# A minibinder for cold shock protein CspA

The target is cold shock protein CspA: MATGTVKWFNPTKGFGFITPDTGGKDAFVHITDVERAGMPPLVEGQRITYEEVSDAKGLKAVSLSGAD

The starting binder is: SRERFLRLLERYLDGDIEGGEFVILYEFPRLARRYREGRPIVSEAMLRIARAYANGDASEAGRIFADMSNDELRRMAALVLQ

Folding the sequences together gives this model.
């Protein structure tokens, strides 16, 4: 479980990036995971809680929810 | 490969959101390796993406890609076909 801040999100293109609170690599977020969480499109500066999935190519954010 | 990249780009242009995810997660690392190796990169847009990714700024690489118009993407694809 990680918490971070939306760096930018492009709702027309359907993706964006989250800056983790821990510093490390920014996490890619796909609009389908935003929709799956029942959330409106993300906005820059939004606080968010997510699970990190790491594959050979990069870091992806899934299982999104609002942060407290 | 060049053929896989073009197929993914065409999916993205057709509104297939997963096409963009595949480009970012799979093709950007390949471009970054090409850039680090000093190999030529055909398109200025692809060079900017490769450089940003190689410098550890995947979000900037993604932003450059997301900001490209469909006309810019089609011109890039045409250069790759050369």

All structures and binding outcomes here are computer predictions, not measurements.

## Helices 2 and 4 against the aromatic face

Step 1 places L25F and S59K on the binder, and predicted affinity falls far below that of the starting sequence. Leu25, in helix 2, packs on the target's Phe28. Ser59, in helix 4, fits against the target's Lys7, Phe17 and Asp26, hydrogen bonding to Lys7, Asp26 and, through the backbone, Trp8. The variant has no reliable pose. A long lysine may crowd the serine's site, though the two substitutions are not separated.

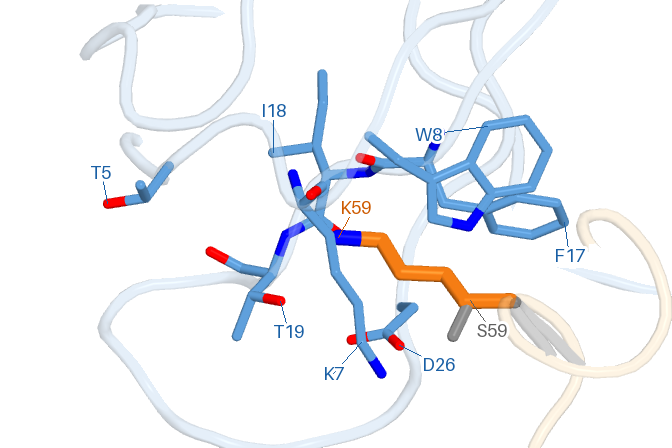
S59K laid onto the earlier pose near target Lys7, Trp8, Phe17 and Asp26, with the old side chain gray, the new one orange and the target's residues blue. Only one of the repeated predictions is pictured each time, with dashes for its possible hydrogen bonds; the description keeps to bonds found in a majority of the models.

In step 2, the L25Y and R33E variant seemingly has higher affinity than the starting sequence, by prediction, and becomes the parent sequence. Where leucine touches only the target's Phe28, Tyr25 also reaches its Phe17, Lys57 and Gly58. A broad ring plausibly covers this aromatic surface better. Position 33, also in helix 2, makes no steady contact with either side chain, but an indirect contribution remains possible.

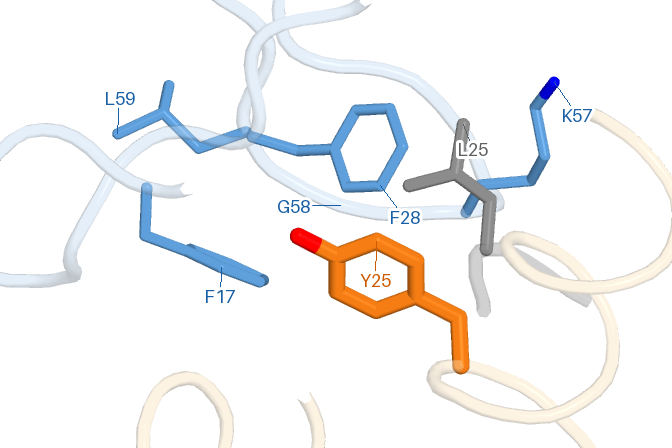
L25Y beside target Phe17, Phe28, Lys57 and Gly58.

Should step 3's Y26F and S59L be adopted, the target is expected to be held far more weakly. The binder's Tyr26, in helix 2, rests on the target's Lys57, and phenylalanine would keep that ring. Leucine at 59 is the more drastic change, replacing a small hydrogen-bonding group with hydrocarbon bulk. That may be why no dependable complex emerges.

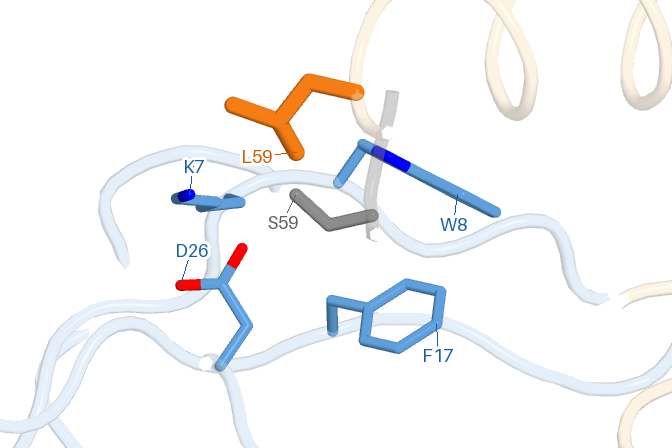
S59L among target Lys7, Trp8, Phe17 and Asp26.

With the parent sequence as the baseline, Y12D and R63F in step 4 sharply lower predicted affinity. The binder's Tyr12, in helix 1, packs on the target's Phe15, and Arg63, in helix 4, lies on its Trp8. Aspartate offers no ring, while phenylalanine lacks arginine's charge and flexibility. Either loss could explain why the model cannot place this variant with confidence.

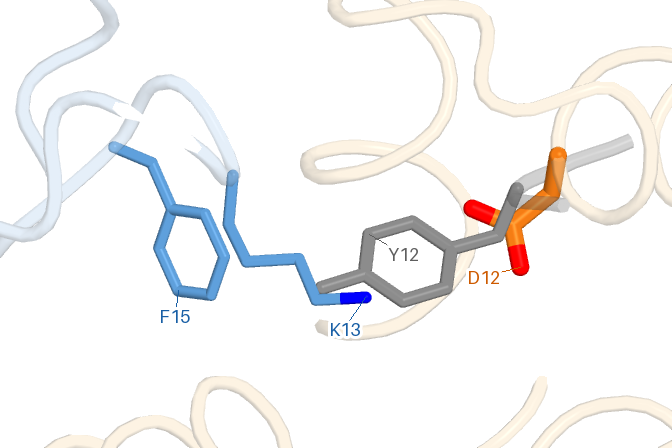
Y12D near target Lys13 and Phe15.

## The loop at position 17 and the helices nearby

Step 5 puts I17K and Y25F on the binder, with predicted affinity about matching the parent sequence, which stays. Ile17, in the loop between helices 1 and 2, packs on the target's Gly14, Phe15 and His30. Lysine instead lies along the target's Lys13 and Gly14 and hydrogen bonds to its Thr12 backbone. Phe25 keeps the tyrosine's contacts except target Phe17, and the binder's Glu21 loses its salt bridge to target Lys57. Gains and losses may roughly cancel.

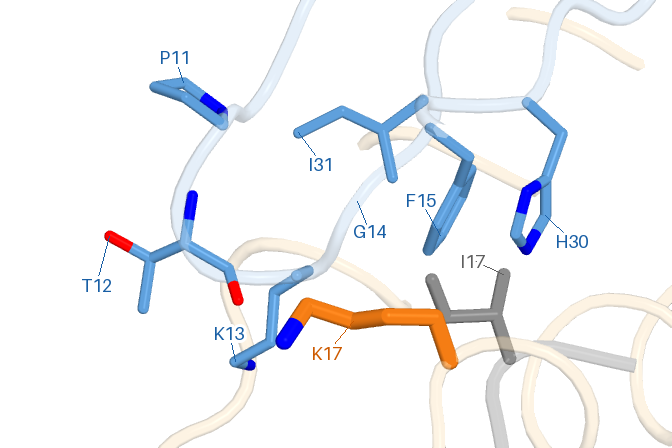
I17K near target Thr12, Lys13, Gly14, Phe15 and His30.

The R63N and D67G variant of step 6 appears to have far lower predicted affinity than the parent sequence. No convincing pose is found. Asparagine is probably too short to cover the target's Trp8 as Arg63 does. The binder's Asp67 only grazes target Asn10, but glycine tends to destabilize helices and could loosen the end of helix 4.

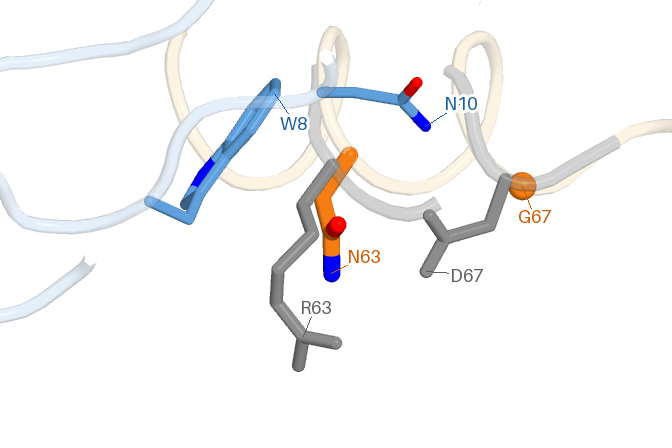
R63N and D67G beside target Trp8 and Asn10.

If F22L and Y26Q are adopted in step 7, the model expects a much weaker hold on the target. In the parent sequence, both helix 2 rings pack on the target's Lys57. Aromatic rings suit a lysine, accommodating both its hydrocarbon stem and its positive tip. Removing both may explain the lack of a trustworthy pose.

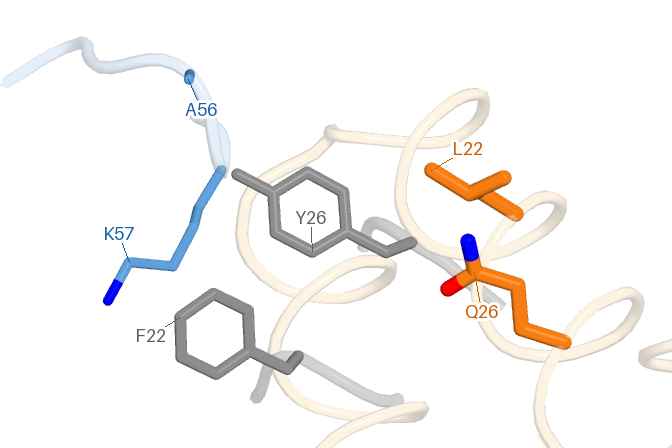
F22L and Y26Q laid onto the earlier pose near target Ala56 and Lys57.

## Helix 4 beside the target's Trp8

Relative to the parent sequence, G62Y and R63I in step 8 greatly reduce predicted affinity, leaving no reliable complex. The binder's Gly62 just brushes the target's Trp8 and Phe15, and there may be no room for a tyrosine between the helix and those rings. Isoleucine also removes the long Arg63 side chain from Trp8, so the cost cannot be assigned to either.

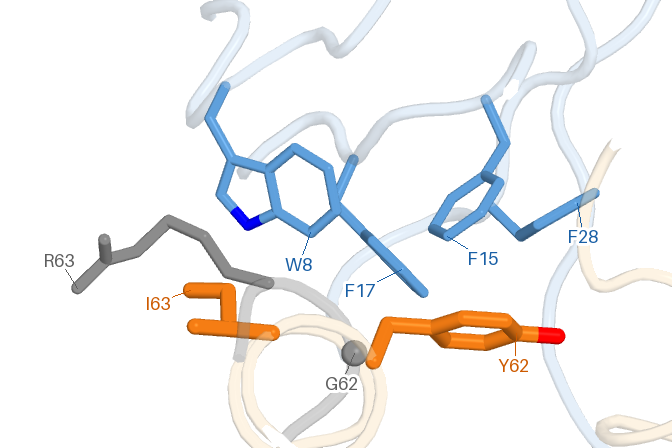
G62Y and R63I facing target Trp8, Phe15, Phe17 and Phe28.

Step 9 gives the binder Y26V and A66L, and computed affinity drops far below the parent sequence. The binder's Ala66 nestles against the target's Trp8, Asn10 and Phe15, with backbone hydrogen bonds to Asn10 and Lys13. Such bonds need a close approach, which leucine could prevent. Valine meanwhile takes a ring away from the target's Lys57. The resulting pose is too uncertain to interpret.

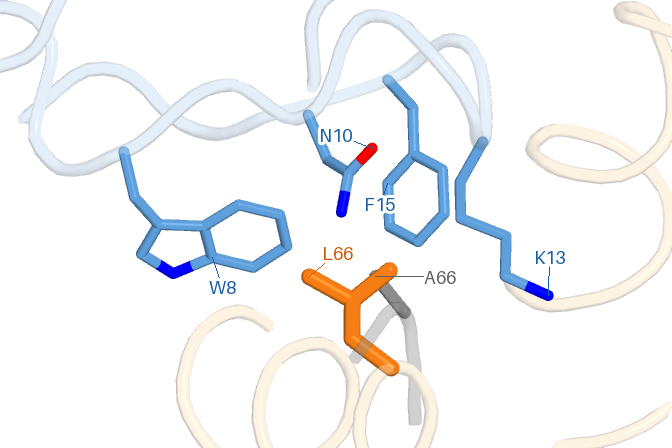
A66L among target Trp8, Asn10, Lys13 and Phe15.

## Contacts around the target's Phe15, Phe28 and His30

In step 10, the I17Q and Y25F variant's predicted affinity seems about the same as that of the parent sequence, which is kept. Gln17 still packs on the target's His30, but trades isoleucine's contacts with Gly14 and Phe15 for a hydrogen bond to the Lys13 backbone. Phe25 again lets go of target Phe17. Together with step 5, this suggests that the binder's loop accepts a polar side chain able to reach target backbone.

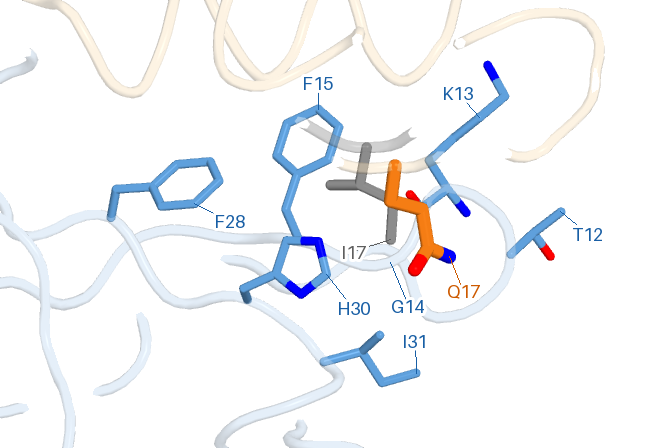
I17Q near target Lys13, Gly14, Phe15 and His30.

Were step 11's E21D and R63H adopted, the target would be held more weakly, the model predicts. The binder's Glu21, in helix 2, packs on the target's Phe28 and forms salt bridges with its Lys57 and Lys60. Aspartate, one carbon shorter, loses these and touches His30 instead. His63 still lies on the target's Trp8. The acid's lost reach is thus the likelier cause, though histidine may share the cost.

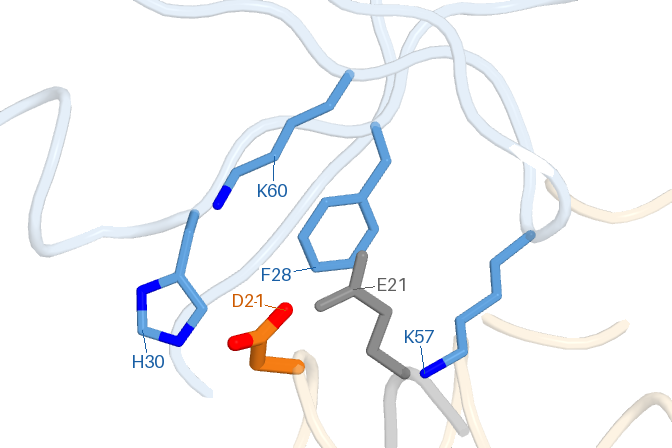
E21D near target Phe28, His30, Lys57 and Lys60.

Against the parent sequence, I24L and F65L in step 12 cut predicted affinity steeply. In helix 2, Leu24 keeps isoleucine's contact with the target's Phe15 and adds Phe28. In helix 4, Phe65 lightly touches the target's Lys13 and Phe15, whereas leucine brushes only Lys13. The binder's Ile17 also leaves Phe15. These modest shifts do not explain so large a loss, and disturbed packing within the binder is one possibility.

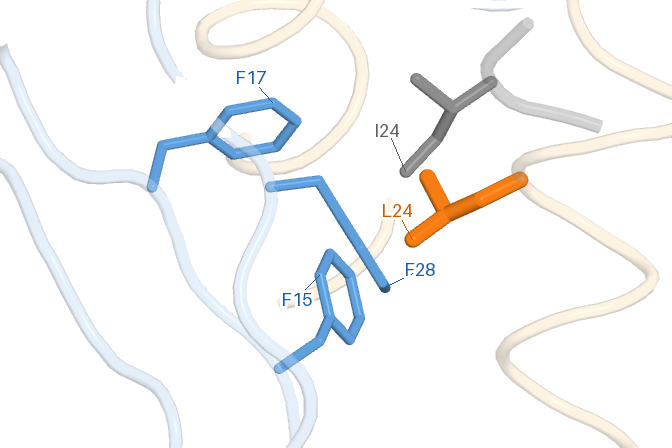
I24L against target Phe15, Phe17 and Phe28.

Step 13 brings Y12E and I17L to the binder, and predicted affinity decreases relative to the parent sequence. Glu12 gives up the tyrosine's packing on the target's Phe15 and hardly meets its Lys13, despite their opposite charges. Leu17 shifts toward the target's Lys13 and Ile31, with a backbone hydrogen bond to His30. The salt bridge from binder Glu21 to target Lys57 also disappears. As in step 4, an acid may be a poor replacement for the ring at 12.

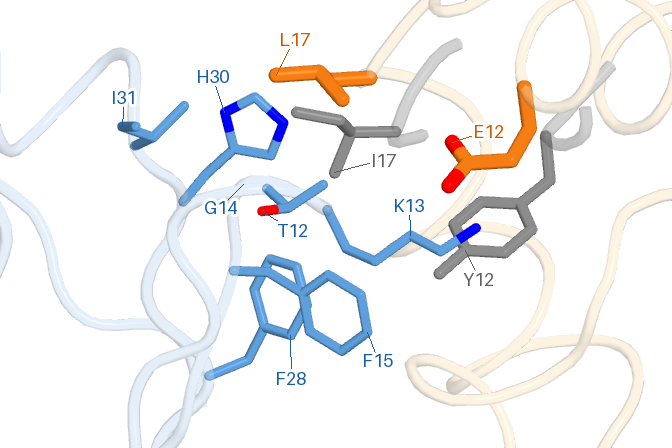
Y12E and I17L near target Lys13, Phe15, His30 and Ile31.

Step 14's E18Q and S59I variant shows, in the model, far lower affinity than the parent sequence, with no dependable pose. Glutamine removes the charge that lets the binder's loop residue Glu18 pair with the target's Lys57. Isoleucine puts a branched side chain into the snug Ser59 site. Every larger residue tried there accompanies a severe loss, which suggests limited space, although each comes with another substitution.

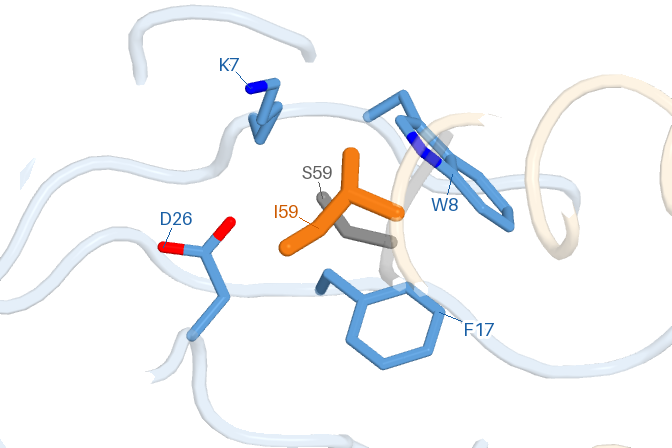
S59I among target Lys7, Trp8, Phe17 and Asp26.

## The binder's loop and helix 2

Should I17K and E27M be adopted in step 15, the target is predicted to be held far more tightly, so both enter the parent sequence. Lys17 packs on the target's Lys13 and Gly14 and makes a backbone hydrogen bond with His30. The binder's Tyr12 moves from target Phe15 to Lys13, bonding to its backbone, and binder Ala58 regains a contact with target Phe17. Neither residue at 27 steadily touches the target. Since I17K brings no net gain alongside Y25F in step 5, Met27 may help indirectly, perhaps by settling helix 2.

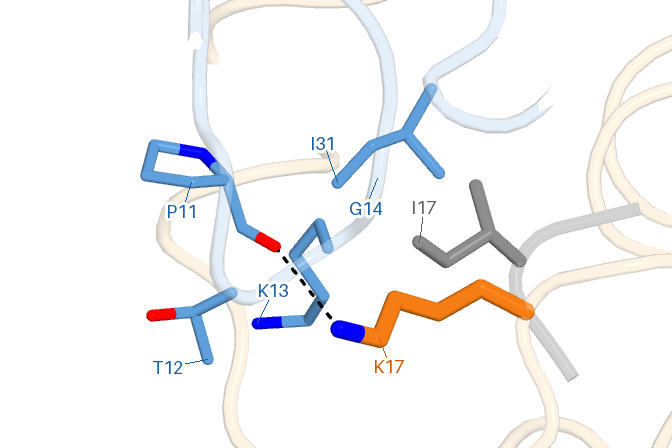
I17K near target Thr12, Lys13, Gly14 and Ile31, with the old binder laid onto the new pose.

With this parent sequence as the baseline, Y25F and F28L in step 16 raise predicted affinity, and both are carried forward. Phe25 packs on the target's Phe28 and Lys57 just as tyrosine does, so the hydroxyl looks dispensable. The binder's own position 28 has no steady target contact before or after. Elsewhere, binder Lys17 reaches target Thr12, Glu21 packs on target Lys57, and Ala66 gains a backbone bond to target Asn10. A subtle reseating of the binder could account for the gain.

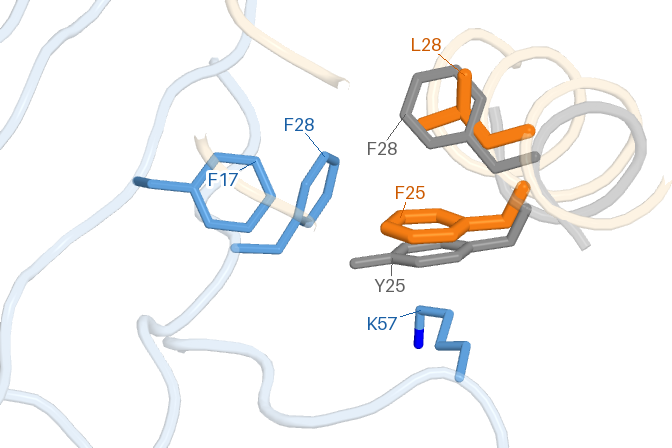
Y25F and F28L, with target Phe17, Phe28 and Lys57.

Step 17 restores two starting residues to the binder, K17I and L28F, and predicted affinity ends up far below the parent sequence. Ile17 retains contact with the target's Lys13, Gly14 and His30, but not lysine's reach to Thr12 and Ile31. The binder's Phe28 makes no steady contact, yet the new Glu21 and Ala66 contacts from step 16 vanish, as does Tyr12's packing on target Lys13. Lys17, Leu28 or both probably support the fit in this background.

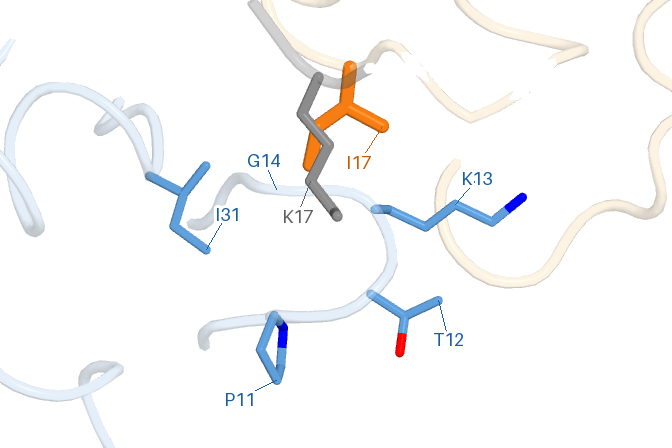
K17I near target Thr12, Lys13, Gly14 and Ile31.

In step 18, the E21Q and I24T variant's computed affinity appears far lower than that of the parent sequence. Gln21 still packs on the target's Phe28 and hydrogen bonds to Lys60, but without a charge it cannot form salt bridges to Lys57 and Lys60. Thr24 scarcely touches the target's Phe15, where isoleucine covers both Phe15 and Phe28. Lost charge pairing and lost hydrophobic packing plausibly both contribute.

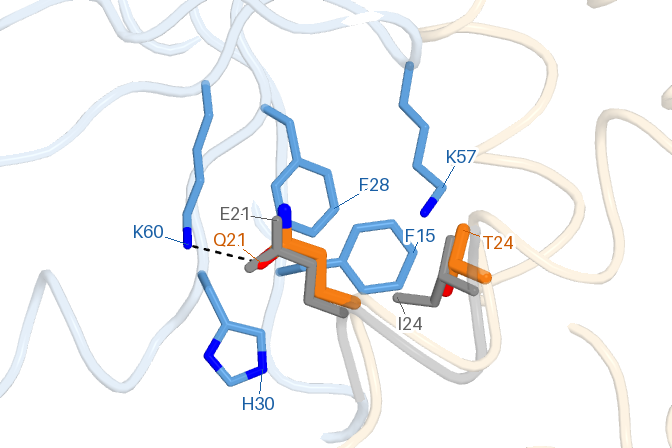
E21Q and I24T near target Phe15, Phe28, Lys57 and Lys60.

## The whole interface

The best design comes from step 16. It carries I17K, L25F, E27M, F28L and R33E, has a confidently modelled interface, and is predicted to bind far better than the starting binder.

Its sequence is: SRERFLRLLERYLDGDKEGGEFVIFYMLPRLAERYREGRPIVSEAMLRIARAYANGDASEAGRIFADMSNDELRRMAALVLQ

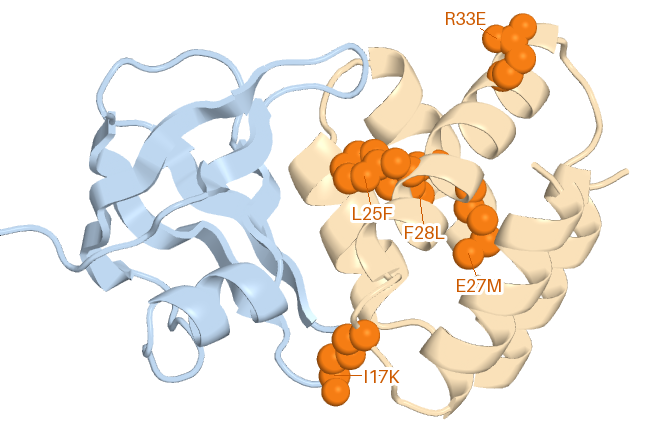
The final complex, with the target pale blue, the binder pale orange and the side chains that differ from the start as orange spheres.

The predictions favor covering CspA's exposed aromatic residues with well-fitted side chains. On the binder, that means hydrophobic Ile24 against the target's Phe15 and Phe28, an aromatic ring at 25 against its Phe28 and Lys57, Phe65 beside its Phe15, and the long Arg63 over its Trp8. Helix 4 appears to need small residues at Ser59, Gly62 and Ala66, letting it approach closely enough for backbone hydrogen bonds.

Around that patch, the predictions favor a full-length glutamate at binder position 21 to pair with the target's Lys57 and Lys60, and Tyr12 against its Lys13. Lysine suits binder position 17 when accompanied by Met27 and Leu28, which make no steady target contact themselves. They disfavor bulk at the small helix 4 positions, an acid at 12, a shortened or neutralized Glu21, replacement of Ile24 or Arg63, and loss of the rings at 22 and 26. Because every step changes a pair of residues, these preferences remain inferences.